# Reshaping a minibinder against a TraR/DksA family regulator

Our target is a TraR/DksA family transcriptional regulator from Bacteroidota.

Target sequence: MKEAEIRERFKAAIAKTQKRIIQYEALSGPVAPDNAIGRVSRMDAINNKGVTDAALRKAKEQLQGLERNLEKIGSSEFGVCMQCKKTIPIERILLAPESSFCVNCAR

Starting binder sequence: SRAEDLQEVRDDLDLLLKVYTMLKQKKVIKAIKKAMKATSVKEKLKKVRELRKEVMKFEKKPPEYGGGEAKVREVEQILVDLKNQ

Folding the sequences together gives this model.
Amino acid sequence: MKEAEIRERFKAAIAKTQKRIIQYEALSGPVAPDNAIGRVSRMDAINNKGVTDAALRKAKEQLQGLERNLEKIGSSEFGVCMQCKKTIPIERILLAPESSFCVNCAR
Amino acid sequence: SRAEDLQEVRDDLDLLLKVYTMLKQKKVIKAIKKAMKATSVKEKLKKVRELRKEVMKFEKKPPEYGGGEAKVREVEQILVDLKNQ
């Protein structure tokens, strides 16, 4: 696979993750919008905020991983597991571009 | 939007097809193509769930190629959300 194609796939993943972060930030207010006909109770709104905050934190971590790995493209550090130092197959890199770990170390 | 979500499903299936073609996994490739050909969200969701099972079988054999099942779960969730609109 050409380096330019790998870069474009990372950029697309970053854009997708940034859009998701914006969506989660819009929902992470102190109380979720009251928009259902069945009306969400205040306690249910608090519970939804907790789920949204966790999803936002995870999306921000994914973005950091994508950006870190994008910067490594073209260097000897690209596609090397941070824990065991083995080469990560390109197929896994394409499917999980935010990960800095081989499948064994990610478990 | 619905159109953006459907485009994301197409893009993800195209990525999966490229990866599993490189891995020469004929059963997975066939399942991906069936999901690509499905014309409704409901039918695509059914085919993507079948695709997930094939990927799980493959990932047990060569563990170093992991991440495929998780990608298919992302596609599945987009289709679930679209179905529930």

Every complex we discuss is a computed model, and every binding outcome is a prediction drawn from it, not a measurement.

## Y20N and G68L

We begin with the starting binder as our baseline. Its Y20, in helix 1, and G68, in helix 4, both graze target L95. With Y20N and G68L, the candidate is a poorer predicted binder.

L68 now rests against L95, but N20 has no stable partner. In the binder's loop, Y65 loses its packing and G66 its backbone hydrogen bond to target R92. Perhaps the added bulk displaces that loop.

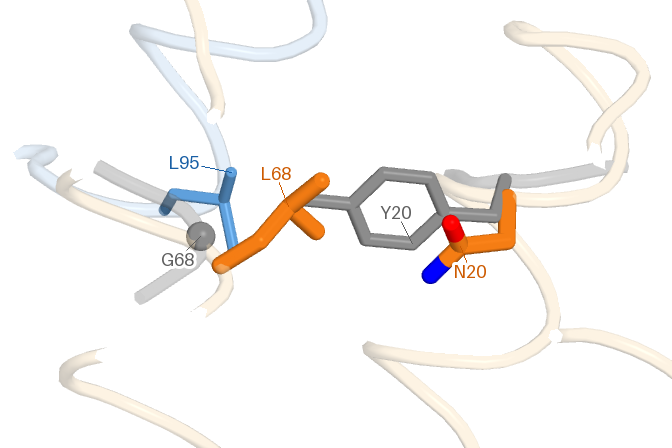
G68L and Y20N beside target L95, with old side chains gray, new ones orange and target residues blue. Dashes in these pictures mark polar contacts in a single prediction; a bond that most other predictions lack is treated as absent in the text.

## L16W and V19Y

Back on the starting helix 1, L16 brushes target L95, while V19 nestles against target E91, L94 and L95. Together, L16W and V19Y are predicted to be very harmful. No reliable bound arrangement emerges, so we can only suspect that the aromatic rings overcrowd this patch.

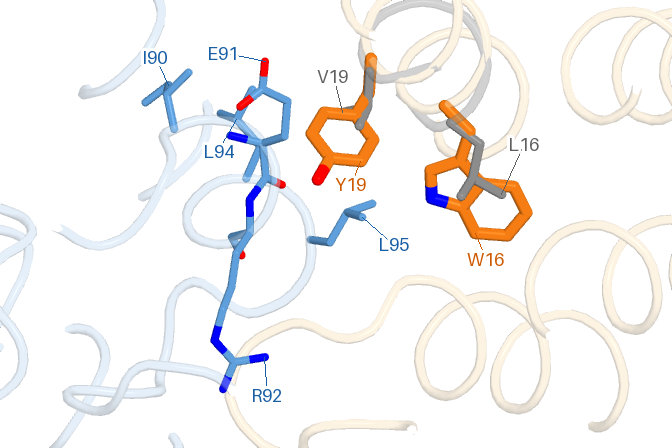
V19Y and L16W, overlaid on the baseline pose, near target E91, L94 and L95.

## E8Q, K18D, G67M and E74Q

Now consider charge. Binder E8 and E74 form salt bridges with target K16, binder K18 pairs with target E5, and loop residue G67 skims target R92 and L95. The replacements E8Q, K18D, G67M and E74Q give a far poorer predicted binder.

Its placement is uncertain. Removing the charges behind those bridges could be responsible, but so could enlarging the glycine.

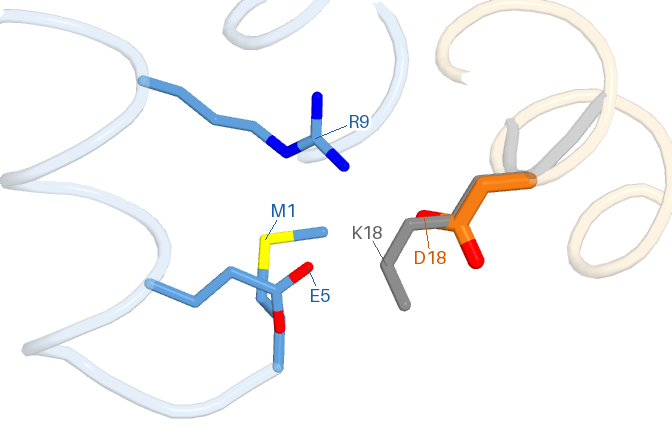
K18D, overlaid on the baseline pose, near target M1, E5 and R9.

## M22I and Y65F

Binder M22, in helix 1, lies against target E91, and loop residue Y65 against target P89 and E91. We make M22I and Y65F, and the pair is predicted to be strongly harmful.

Both new residues keep those partners, yet binder K18 loses its packing with target M1, and the G66 hydrogen bond disappears. A branched side chain or a missing hydroxyl may subtly alter the seating.

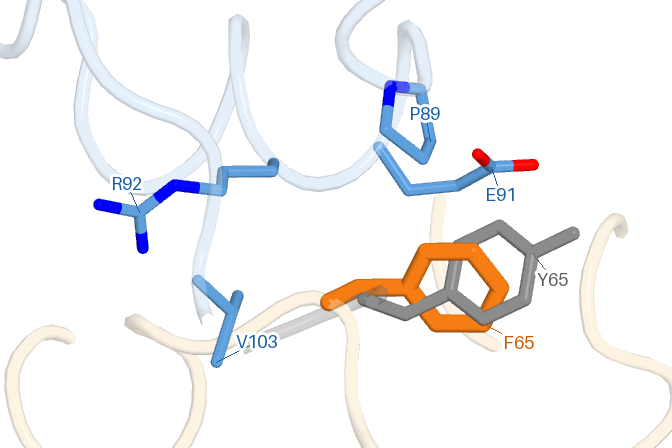
Y65F among target P89, E91, R92 and V103.

## L23Y and G66A

L23, in binder helix 1, also leans on target E91, while G66 supplies that backbone bond to target R92. What about L23Y with G66A? This candidate is a much poorer predicted binder, with no dependable docking. Tyrosine may be too large, or the loop may need a backbone shape that glycine adopts most easily.

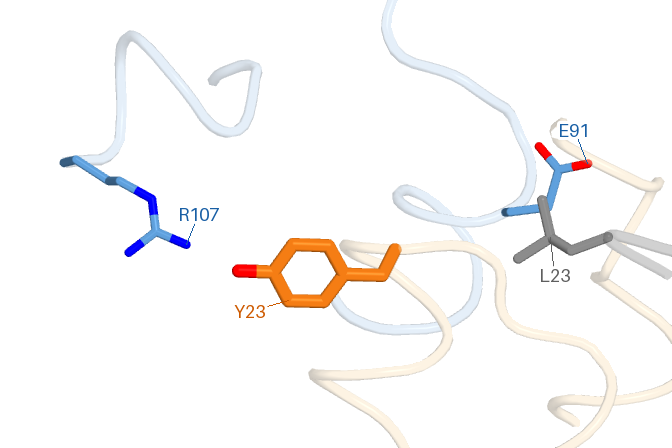
L23Y, overlaid on the baseline pose, near target E91 and R107.

## K18V and M22R

In helix 1, K18 contacts target M1 and bridges to target E5, and M22 sits against the acidic target E91. K18V and M22R move the positive charge one turn along, and are predicted to be helpful.

V18 only brushes target M1 and R9, but R22 forms a salt bridge with E91. That pairing plausibly outweighs the lost one, although the replacements are not tested separately. Both enter the baseline.

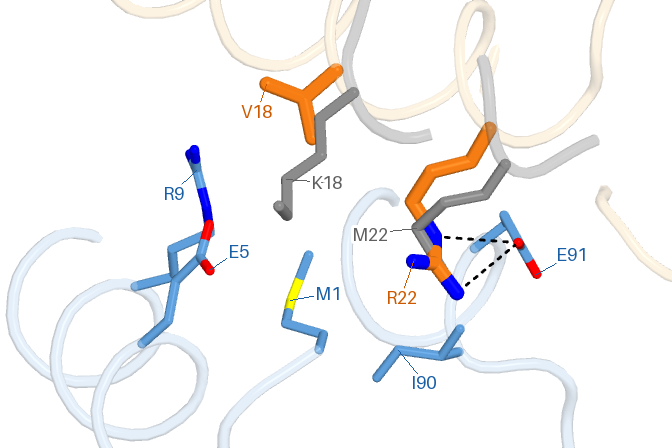
M22R and K18V with target M1, E5, R9 and E91.

## V18Y and G68Y

Next we take two light contacts, binder V18 near target M1 and R9, and binder G68 near target L95. V18Y and G68Y make a poorer predicted binder than our new baseline.

Y18 meets target M1 and L94, and Y68 meets target E91, R92 and L95. But the binder shifts, giving up the Y65 packing and the G66 hydrogen bond. The new contacts apparently fail to repay that loss.

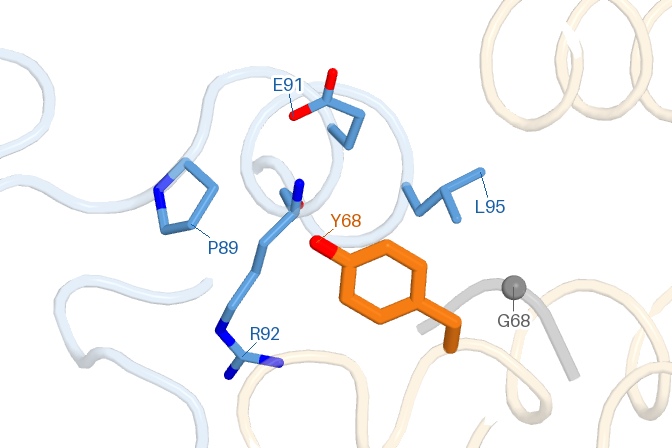
G68Y beside target P89, E91, R92 and L95.

## E4D and V75I

Binder E4, early in helix 1, bridges to target K19, whereas V75 in helix 4 has no lasting target contact. E4D and V75I are predicted to be harmless, with no real gain, so the baseline stands. The shorter acid still reaches K19 and I75 stays off the target, which probably explains the tie.

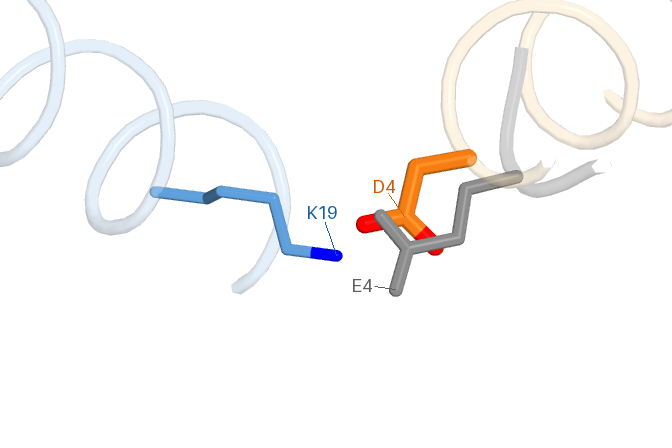
E4D next to target K19.

## V19I and R22G

Binder V19 fits against target E91, L94 and L95, a turn away from the R22 bridge to E91. Combining V19I with R22G yields a far poorer predicted binder.

I19 keeps the same neighbors, while G22 hardly reaches E91. The missing bridge is a likely cost, and glycine may also loosen the helix.

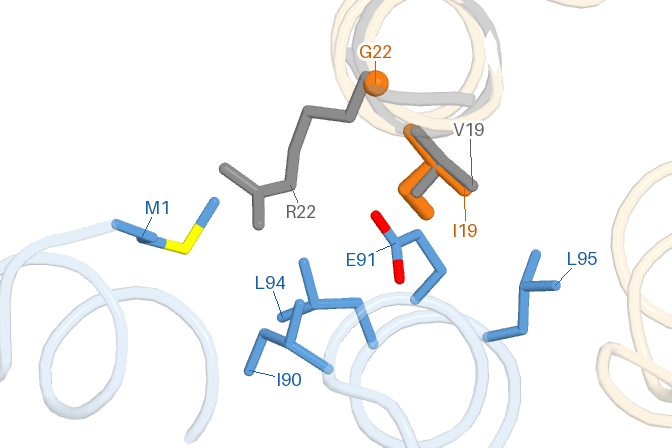
V19I and R22G with target E91, L94 and L95.

## E4D and K71R

This candidate pairs E4D, at the bridge to target K19, with K71R. In helix 4, K71 touches target L95 and sits near the similarly charged target K16. Predicted binding is essentially unchanged, and we keep neither replacement.

R71 hydrogen bonds to the target backbone at L94 and L95, and binder E8 gains a bridge to target R20. However, D4 now only grazes K19 and the like charges remain close, so gains and losses may cancel.

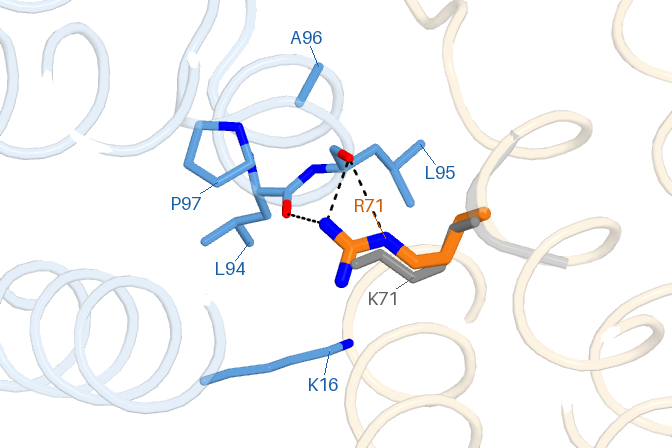
K71R near target K16, L94 and L95.

## L15M, R22N, Y65F and D81S

Binder L15 rests on target R9, R22 pairs with target E91, Y65 covers target P89 and E91, and D81 has no regular partner. The set L15M, R22N, Y65F and D81S is predicted to be very harmful.

M15 moves onto target L94 and L95, and F65 keeps its packing. N22 touches E91 but cannot form a salt bridge, which may be part of the cost.

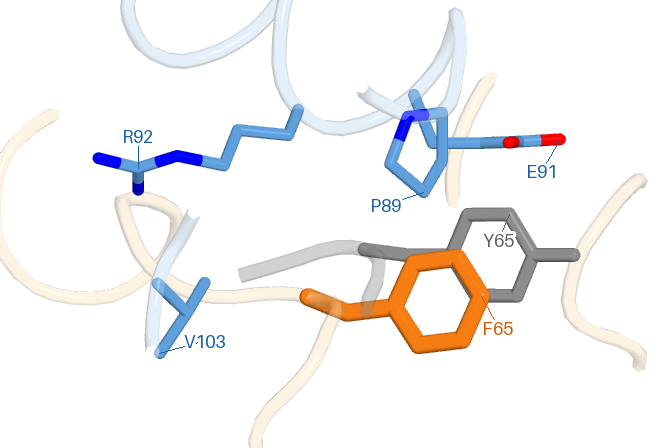
Y65F with target P89, E91, R92 and V103.

## E8Q and D81G

Binder E8 both lies against target K16 and pairs with its charge, while D81, in helix 4, stays clear. E8Q with D81G is predicted to be neutral, leaving the baseline in place.

Q8 retains the packing without the bridge, and binder E4 loses its bridge to target K19. These particular charge pairs seem dispensable.

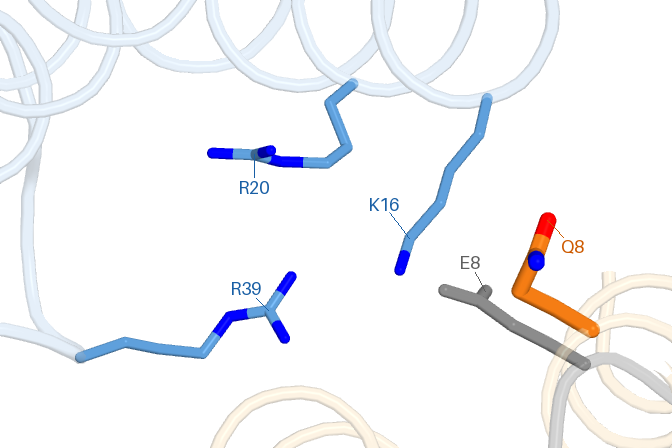
E8Q near target K16, R20 and R39.

## E8K, D12S, E64I and G68K

Binder E8 and D12 both bridge to target K16. Loop residue E64 skims target P89, R92 and V103, and G68 skims target L95. With E8K, D12S, E64I and G68K, we get a much poorer predicted binder.

It has no trustworthy placement. Removing acids and adding lysines opposite a basic surface could well cause repulsion.

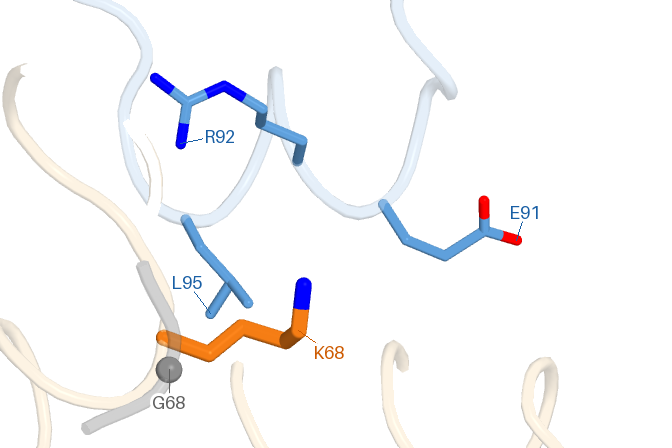
G68K, overlaid on the baseline pose, near target E91, R92 and L95.

## E8P and L16M

In helix 1, E8 pairs with target K16 and L16 lightly touches target L95. E8P and L16M are predicted to be harmless, though no better, and are not carried forward.

P8 scarcely meets K16 and the E4 bridge goes, but binder L15 and Y20 settle onto target L94 and L95, respectively. That nonpolar packing may compensate, even though proline usually strains a helix.

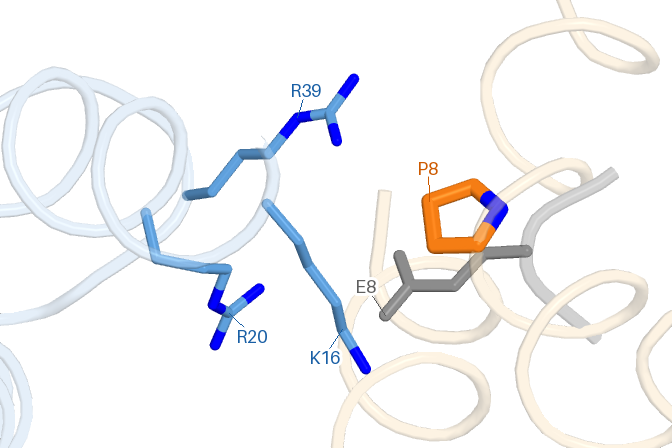
E8P near target K16, R20 and R39.

## E8Y, L23K, E74Y and Q77W

Binder E8 engages target K16, and L23 target E91. In helix 4, E74 now grazes target R20 and Q77 lacks a steady partner. E8Y, L23K, E74Y and Q77W are predicted to be severely harmful.

Y8 and K23 keep their neighbors, Y74 presses on R20, and W77 reaches target V40 and R42. Yet the position 8 bridge and the G66 hydrogen bond vanish. Extra aromatic contact may come at the expense of the loop's fit.

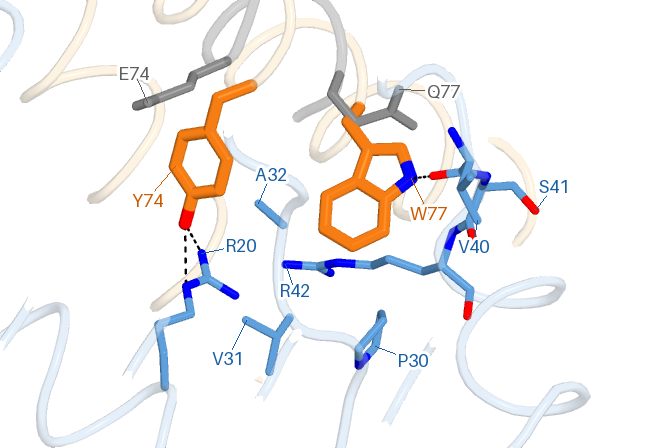
Q77W and E74Y near target R20, V40 and R42.

## L15A, Y20M, P63Y and G66N

Binder L15 lies on target R9 and G66 bonds to target R92, while Y20 and P63 brush target L95 and V103, respectively. The candidate with L15A, Y20M, P63Y and G66N is a far poorer predicted binder.

The binder repositions, leaving A15, M20 and Y63 without stable contacts. N66 touches target E91 and R92 without the backbone bond, and Y65 slides to V103. Disturbing the loop is again a plausible cause.

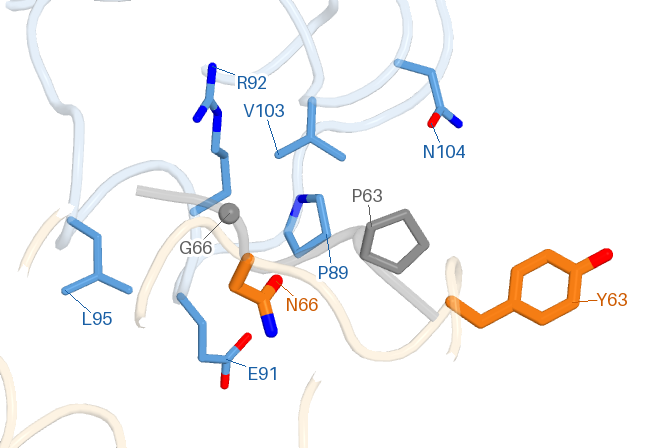
G66N and P63Y near target E91, R92 and V103.

## R22G and K44M

We return to R22, the partner of target E91, and combine R22G with K44M, in helix 3 and outside the interface. The pair is predicted to be harmful.

G22 barely reaches E91 and M44 makes no stable contact, pointing to the lost arginine. The larger drop when R22G accompanies V19I suggests that isoleucine carries its own cost there.

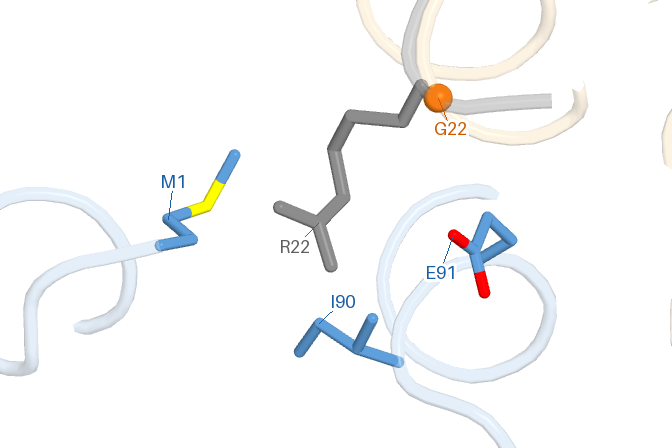
R22G beside target M1, I90 and E91.

## E4D, I32T, P62E and V75I

Binder E4 bridges to target K19. I32 in helix 2, P62 in the loop and V75 in helix 4 have no persistent target contacts. E4D, I32T, P62E and V75I produce a better predicted binder, which becomes the baseline.

D4 holds its bridge and the others stay off the target, while binder E8 gains target R20 and L15 gains target L94. Since E4D with V75I is neutral, I32T or P62E probably contributes indirectly, but the contacts do not show how.

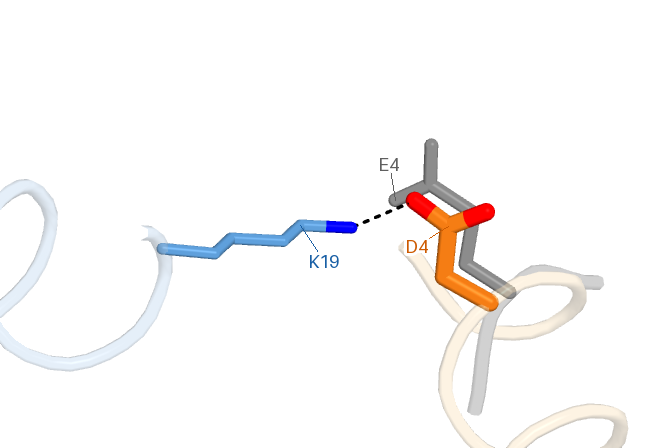
E4D beside target K19.

## L15I and R22P

In this baseline, L15 sits against target R9 and L94, and R22 touches target M1 while bridging to target E91. L15I and R22P are predicted to be harmful.

I15 only skims its partners, and P22 loses steady contact. Looser packing, the missing charge and proline's strain on the helix could all contribute.

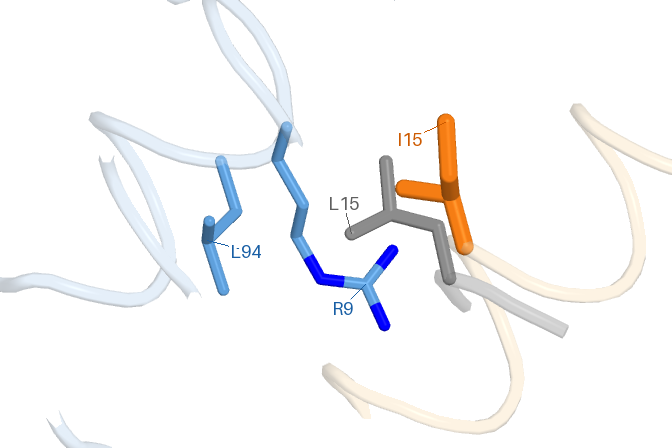
L15I with target R9 and L94.

## K18V, M22R, E4D, I32T, P62E and V75I together

Our best design carries these six replacements. It is a far better predicted binder than the start, and its interface is modeled with confidence.

Final binder sequence: SRADDLQEVRDDLDLLLVVYTRLKQKKVIKATKKAMKATSVKEKLKKVRELRKEVMKFEKKEPEYGGGEAKVREIEQILVDLKNQ

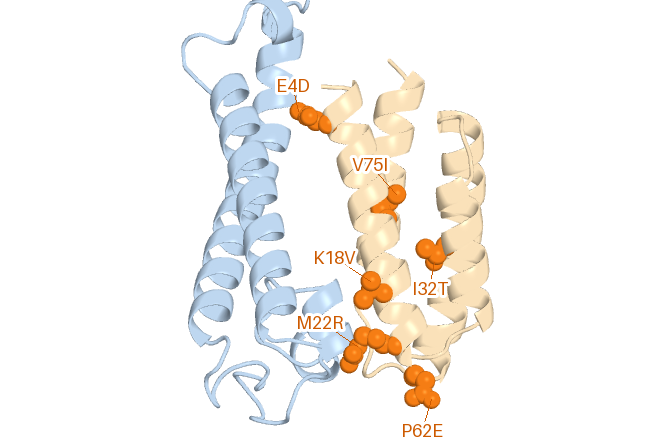
The final complex, with the target pale blue, the binder pale orange and side chains that differ from the start as orange spheres.

So what does this target want? Along binder helix 1, the predictions favor acids at 4, 8 and 12 facing target K19, R20 and K16, although the bridges from 4 and 8 appear negotiable. They favor moderate nonpolar side chains, L15 and V19, around target L94 and L95, then arginine at 22 to pair with target E91, with L23 alongside. In the loop, they favor Y65 against target P89 and E91, and glycine at 66 for the backbone bond to target R92.

Because replacements come in groups, individual blame remains tentative. Still, the predictions argue against removing R22, enlarging V19 or the glycines at 66 to 68, stripping several acids at once, and adding aromatic contacts that unseat the loop.